Fitting a minibinder to the charged and nonpolar surface of toxin RelE

This site on the bacterial toxin RelE posed a problem of mixed chemistry. Its strands exposed isoleucine, phenylalanine and leucine side chains, which favor burial, among lysines, arginines and a few acids, which favor water. A binder had to cover nonpolar surface while offering partners to the charged and backbone groups that it also covered.

The target sequence was: MHIIKPRTIREYERQHPDARASLEDWLIKVKAAKWDDISDVRQTFNRADPVVLQDGETVTVFNISGNKYRLITTVRYRKKKVFILMLLTHAEYSKETWKDQLCKPR

The starting minibinder, 91 residues long, was: DEEEEREEFVKDLIYYFFDRLGLDDDEAAMQKFFEAAKKVFKKFKDKDKELQKKFIELTNLMMKELGGLPSDISEEEIEKRLEKVIKKLLQ

Predicted starting complex, target first:
Amino acid sequence: MHIIKPRTIREYERQHPDARASLEDWLIKVKAAKWDDISDVRQTFNRADPVVLQDGETVTVFNISGNKYRLITTVRYRKKKVFILMLLTHAEYSKETWKDQLCKPR
Amino acid sequence: DEEEEREEFVKDLIYYFFDRLGLDDDEAAMQKFFEAAKKVFKKFKDKDKELQKKFIELTNLMMKELGGLPSDISEEEIEKRLEKVIKKLLQ
């Protein structure tokens, strides 16, 4: 897959040094993968979670460093692209305020 | 280098913005927006770090202010609207 904003991962690693190894592993596996659907994603990352937002967009959520962090992405299967959107702590993810931030403005 | 970093950020911002519109196949329009955005963000180079932390917020405000514009919009009009977006975000 082609990753948009790979530099953002370096910023996340600086902010969260304990996530570095997991984020580097994520980058390697995503760059090597060719995903056609969520089933393919789950063969690479079995806990990957597709979340449908209120505007009908689907984001794909990955666990980073076990349950400590959630990496929020958009996966475009036809174009083989992955957008890196947010890295959230478990607490921030559970508040669900990030869902409103990612919906198309009305 | 700060200029290279800014141009990479702008490239990613324009690509994500067009992806959210479903218009990322229109390379000519993306290139026009990219050229306009490079000029505008250079005017705000003293705010590079602040703006680069606000990628999602920038995209949301761009969707609101620029998302309905015709594909034949002038580069000058894009620049004016982007300046308005950045000023609104930084206040």

All structures here were computer models, and the effects on binding were predicted from them rather than measured. The binder met RelE through its first and third helices and a loop. Each step made one substitution in the reference, meaning the best design up to that point.

Step 1 was p.Arg20Ala, in the binder's first helix. Arg20 had hydrogen-bonded to the backbone of target Leu102 and Cys103, while its own backbone bonded to target Lys104. The predicted effect was that binding became much weaker. The variant could not be placed on RelE with confidence, so no new contacts could be assigned. Alanine has neither the reach nor the side-chain hydrogen-bond donors of arginine, and the binder had probably lost an anchor to the target's C-terminal stretch. Arg20 was kept.

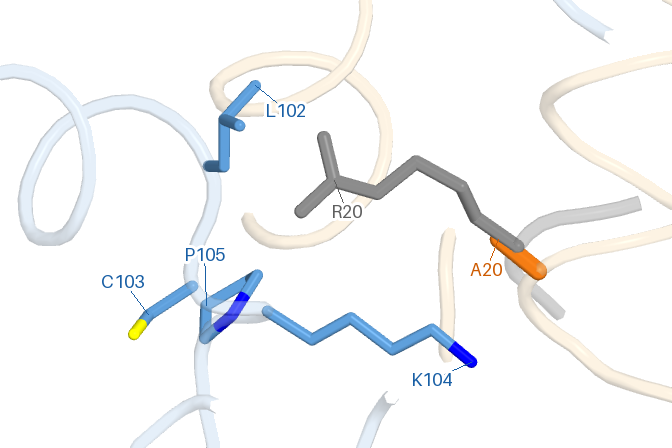
The p.Arg20Ala substitution, with the old side chain in gray, the new one in orange, and target Leu102, Cys103, Lys104 and Pro105 in blue. Throughout, dashed lines are the polar contacts of just the one model drawn; the description keeps to bonds found in a majority of the models.

Step 2 was p.Tyr15Glu, also in the first helix, where Tyr15 had rested against target Ile4 and Lys81 and hydrogen-bonded to the lysine. The substitution was predicted to strengthen binding, and the variant became the reference. Glu15 formed a salt bridge with target Lys81, and binder Arg20 gained one with target Asp55. A flexible polar side chain may have suited the lysine's surroundings better than a bulky ring, although the change at Arg20 could also have contributed.

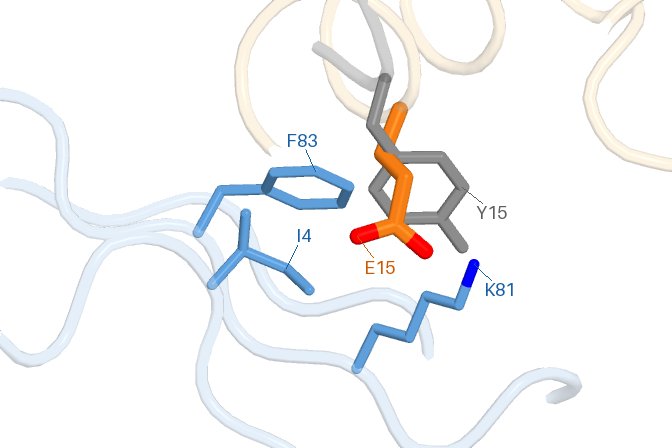
The p.Tyr15Glu substitution beside target Ile4, Lys81 and Phe83.

Step 3, p.Asp19Phe, replaced a first-helix aspartate that lay against target Arg76 and Phe83 and formed a salt bridge with the arginine. Under this substitution, computed binding was far worse, and Asp19 stayed. The ring touched target Thr74, Arg76 and Phe83 but could not supply the salt bridge. Binder Asp24 paired with Arg76 instead, while binder Arg20 lost its bridge to target Asp55 and its packing against target Lys104. The added nonpolar surface apparently could not replace a small, well-placed acid.

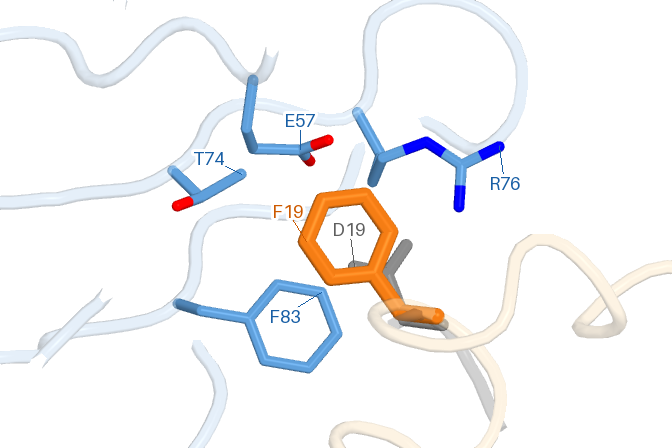
The p.Asp19Phe substitution among target Glu57, Thr74, Arg76 and Phe83.

Step 4, p.Lys47Tyr, changed a binder loop residue that had no lasting contact with RelE. With tyrosine in place, the binder roughly matched the reference in predicted binding, and the change was not adopted. Tyr47 did not engage the target either, which probably explained why such different chemistry mattered so little.

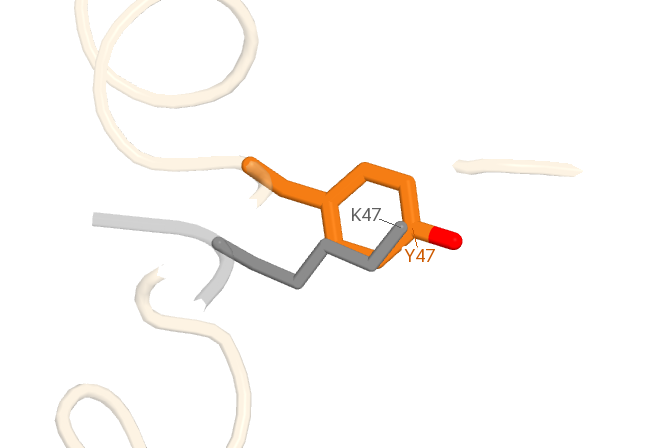
The p.Lys47Tyr substitution, with no target residue near enough to be drawn.

Step 5 was p.Glu5Pro, near the beginning of the binder's first helix. Glu5 had formed a salt bridge with target Arg7 in the starting design, but in the reference it only grazed that residue. The prediction was essentially neutral, and the reference stood. Pro5 likewise brushed Arg7. Proline often disrupts helices, but it may have been tolerated here because early helical positions depend less on a backbone amide hydrogen.

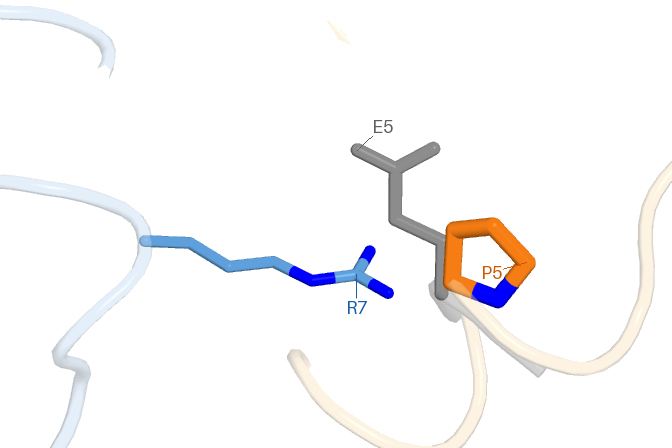
The p.Glu5Pro substitution near target Arg7.

Step 6, p.Glu8Asp, shortened a first-helix acid that formed a salt bridge with target Arg7. The expected effect was that binding became neither appreciably stronger nor weaker, so Glu8 remained. Asp8 preserved the bridge, although binder Asn60 lost its contact with target Pro105. The long, flexible arginine could presumably meet an acid of either length.

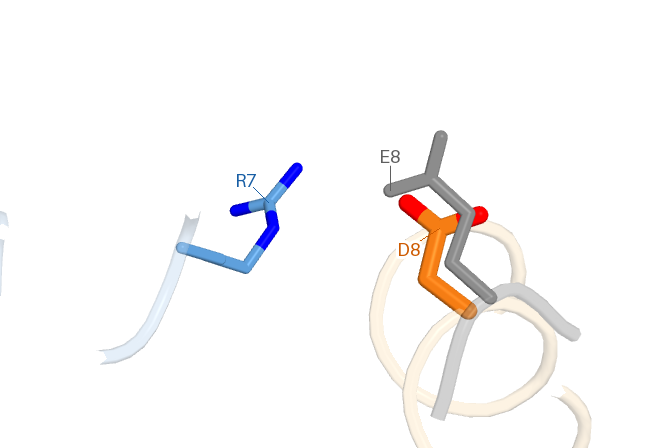
The p.Glu8Asp substitution near target Arg7.

Step 7, p.Glu15Gln, removed the charge that the binder had paired with target Lys81. This left modelled binding about unchanged, and Glu15 was retained. Gln15 made only glancing contact with target Ile4, Lys81 and Phe83, while binder Glu5 regained its salt bridge to target Arg7. The result qualified the reading of step 2: either the bridge to Lys81 was not the main source of that gain, or the contact at Arg7 made up for its loss.

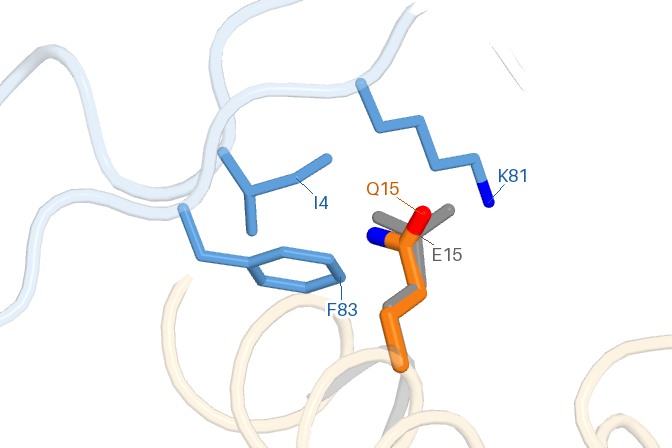
The p.Glu15Gln substitution beside target Ile4, Lys81 and Phe83.

Step 8, p.Glu5Arg, reversed the charge of the binder residue that lightly touched target Arg7. Under this substitution, predicted binding was largely unaffected, and the reference was kept. Arg5 lay against Arg7, bringing like charges close together. Water at the edge of the interface may have screened the repulsion, or the extra packing may have offset it.

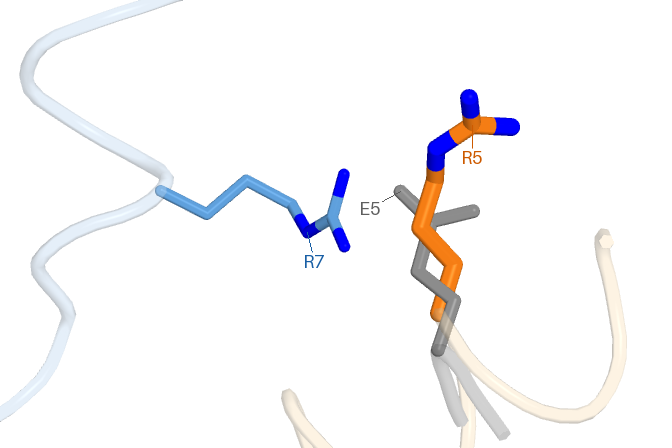
The p.Glu5Arg substitution near target Arg7.

Step 9, p.Glu5Asp, kept the negative charge at the same position but shortened the side chain that skimmed target Arg7. With aspartate in place, the binder was computed to perform about as well as the reference, which again stood. Asp5 packed against Arg7 and formed a salt bridge with it. Since proline, arginine and both acids fared alike, binder position 5 seemed to contribute little, however attractive a contact there looked.

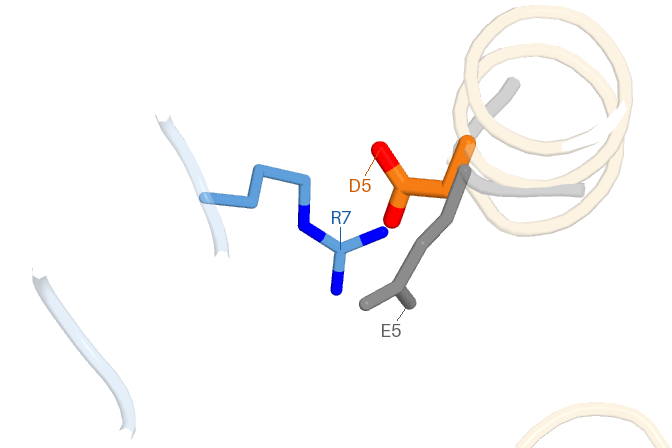
The p.Glu5Asp substitution near target Arg7.

Step 10 was p.Phe55Arg, in the binder's third helix, where the phenyl ring had leaned on target Lys5. The prediction was unfavorable, and Phe55 stayed. Arg55 hydrogen-bonded to target Tyr12 and to the backbone of target Ile84 and Leu85. A charged group must shed water to enter an interface, and these bonds probably did not repay both that cost and the loss of the ring.

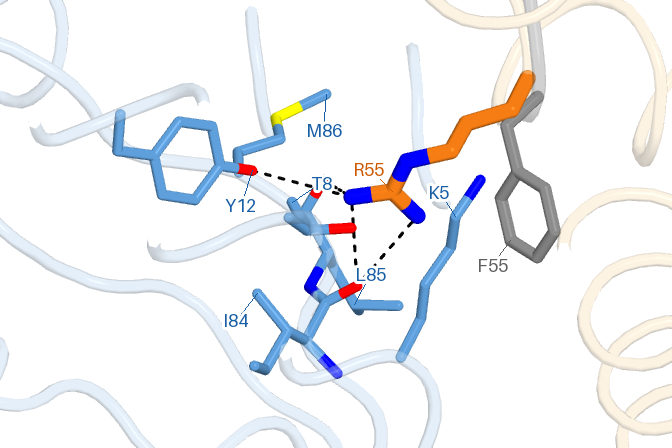
The p.Phe55Arg substitution among target Lys5, Thr8, Tyr12, Ile84, Leu85 and Met86.

Step 11 repeated p.Arg20Ala, now in the presence of Glu15. Here binder Arg20 had a salt bridge to target Asp55, a hydrogen bond to the backbone of target Leu102, and both packing and a bond from its own backbone to target Lys104. The predicted effect was again much weaker binding, and the variant was set aside. No reliable bound arrangement emerged, suggesting that the gain at position 15 had not relieved the dependence on Arg20.

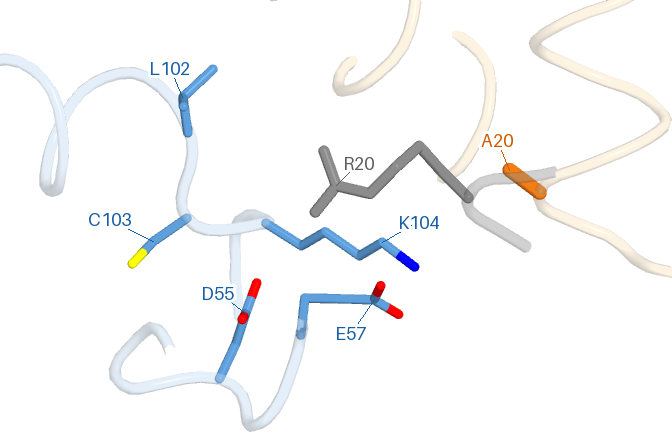
The p.Arg20Ala substitution among target Asp55, Glu57, Leu102, Cys103 and Lys104.

Step 12, p.Glu15Lys, put a positive charge where the binder's glutamate had paired with target Lys81. It was predicted to weaken binding and was not carried forward. Lys15 rested against target Ile4, without the salt bridge. Binder Glu5 gained a bridge to target Arg7, but binder Asp12 lost its packing against target Lys5, and binder Arg20 its bridge to target Asp55. Because neutral glutamine had been tolerated, repulsion near Lys81 was a likelier cause than the missing acid alone.

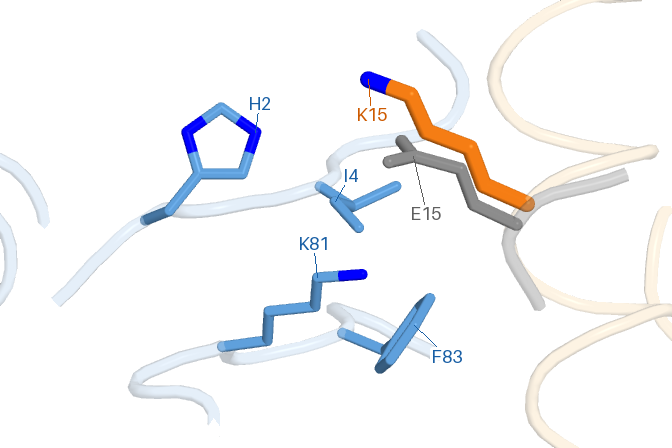
The p.Glu15Lys substitution beside target His2, Ile4, Lys81 and Phe83.

Step 13, p.Phe55Leu, exchanged the binder ring lying against target Lys5 for a smaller, branched hydrocarbon. Under this substitution, modelled binding was worse, so the reference was unchanged. Leu55 still touched Lys5, but binder Arg20 lost its links to target Asp55 and the backbone of target Leu102. Taken with the arginine variant, this suggested that nonpolar character alone was insufficient at position 55, and that size or a flat ring mattered.

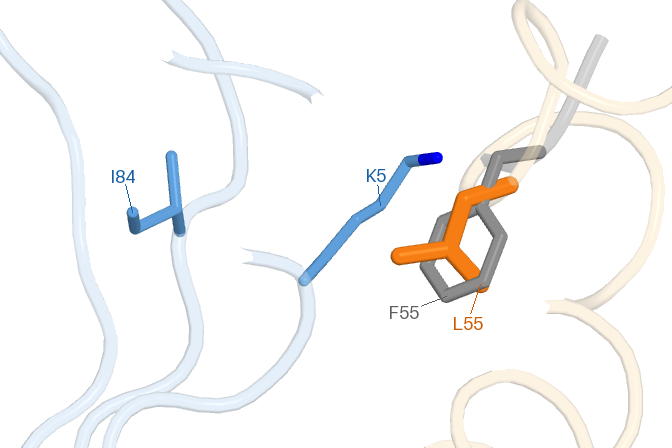
The p.Phe55Leu substitution beside target Lys5 and Ile84.

Step 14, p.Asp19Glu, lengthened the binder acid that paired with target Arg76 and touched target Phe83. With glutamate in place, the binder was predicted to underperform the reference, and Asp19 was retained. Glu19 kept the same contacts, so these did not explain the decline. Elsewhere, binder Arg20 and Asn60 lost their packing against target Lys104 and Pro105, respectively. The extra methylene may have preserved the salt bridge at the expense of the surrounding fit.

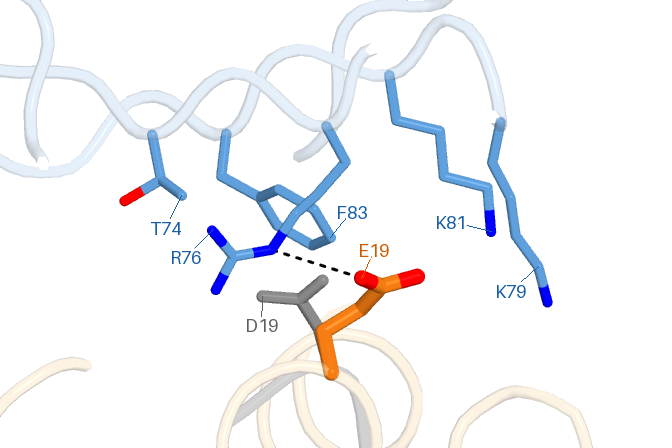
The p.Asp19Glu substitution among target Thr74, Arg76, Lys79, Lys81 and Phe83.

Step 15, p.Ile56Val, trimmed a third-helix side chain that sat against target Leu85 and Leu102. The computed effect was unfavorable, and Ile56 stayed. Val56 touched both leucines and also target Met86, while binder Arg20 lost its bridge to target Asp55. Valine may have filled this nonpolar space less snugly, since touching more neighbors need not mean packing more tightly.

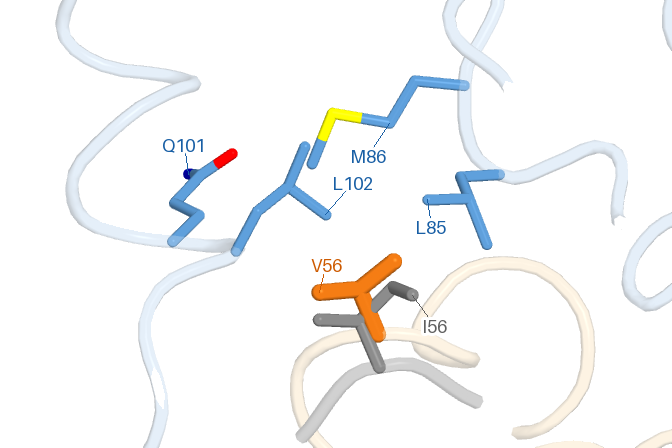
The p.Ile56Val substitution among target Leu85, Met86, Gln101 and Leu102.

Step 16 was p.Asp12Ser, in the binder's first helix. Asp12 had contacted target Ile4 and Lys5 and hydrogen-bonded to the lysine's backbone. The predicted effect was that binding became stronger, and this design, carrying Ser12 and Glu15, became the reference. Ser12 kept only the packing against Lys5, while the backbone of binder Asp24 gained a hydrogen bond to target Lys79. The local contacts did not account for the gain, but a small neutral group may have been cheaper to bury than a carboxylate.

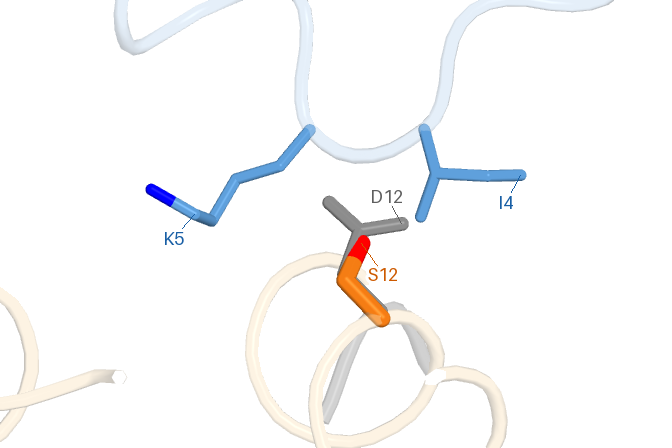
The p.Asp12Ser substitution beside target Ile4 and Lys5.

Step 17, p.Phe55Trp, enlarged the binder's aromatic side chain next to target Lys5. It was predicted to strengthen binding greatly and was carried into the reference. Trp55 lay against target Pro6 and Leu85. Binder Phe9 also came to touch Pro6, and binder Ser12 moved its contact there from Lys5. Binder Glu8 lost its salt bridge to target Arg7, and binder Ile56 no longer packed against Leu85. The broad indole probably spanned the space between proline and leucine better, consistent with the trend from leucine through phenylalanine to tryptophan at this position.

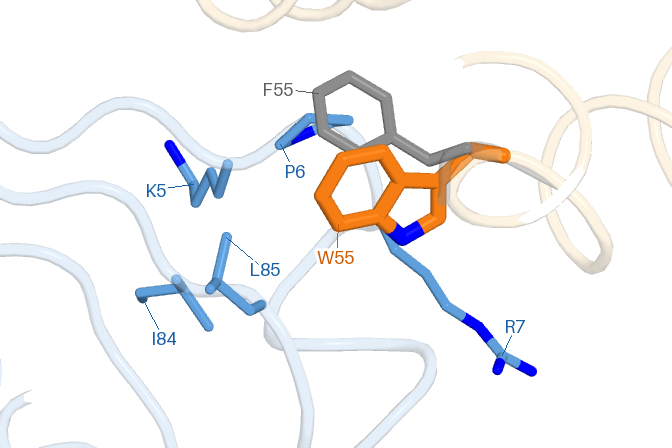
The p.Phe55Trp substitution among target Lys5, Pro6, Arg7, Ile84 and Leu85.

Step 18, p.Tyr16Leu, replaced a first-helix ring that rested on target Phe83 and Leu85. Under this substitution, predicted binding was far worse, and Tyr16 was kept. Leu16 touched the same residues, but binder Phe9 and Ser12 shifted from target Pro6 to Lys5. Binder Glu8 regained its bridge to target Arg7, while binder Arg20 lost its own to target Asp55. The tyrosine probably covered the strand surface more fully and helped to seat the whole helix.

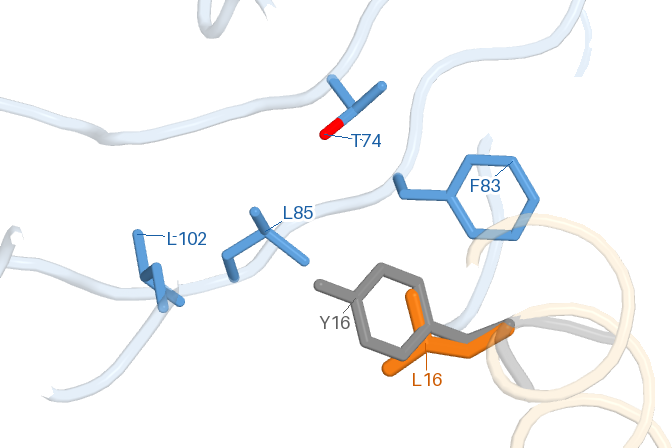
The p.Tyr16Leu substitution among target Thr74, Phe83, Leu85 and Leu102.

The best design overall was p.Asp12Ser + p.Tyr15Glu + p.Phe55Trp. It was predicted to bind far better than the starting design, and its interface was modelled with confidence.

Its sequence was: DEEEEREEFVKSLIEYFFDRLGLDDDEAAMQKFFEAAKKVFKKFKDKDKELQKKWIELTNLMMKELGGLPSDISEEEIEKRLEKVIKKLLQ

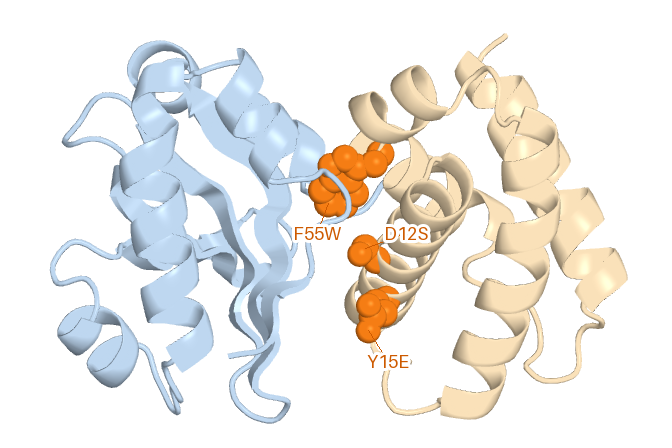
The whole final complex, with RelE in pale blue, the binder in pale orange, and the side chains from p.Asp12Ser + p.Tyr15Glu + p.Phe55Trp as orange spheres.

Taken together, the predictions favored a binder with large nonpolar side chains flanked by precisely placed charges. Binder Tyr16 covered target Phe83 and Leu85, Trp55 spanned target Pro6 and Leu85, and Ile56 met target Met86 and Leu102. Among the binder's charges, position 19 called for a short acid facing target Arg76, and position 20 for an arginine reaching target Asp55, Glu57 and the Leu102 backbone. Binder position 12 did better with small, neutral serine, and position 15 with glutamate or glutamine beside target Lys81. The binder's loop acids Asp24 and Asp25 paired with target Lys79, and its Asn60, Met63 and Lys64 touched target Pro105, but none of these was varied.

The predictions argued against removing binder Arg20, placing a longer acid or a nonpolar ring at 19, exchanging the rings at 16 or 55 for leucine, trimming Ile56, or putting a positive charge at 15 or 55. They were indifferent to the substitutions tried at binder positions 5, 8 and 47. What they appeared to favor was close fit at the center of the site, more than added salt bridges at its edge.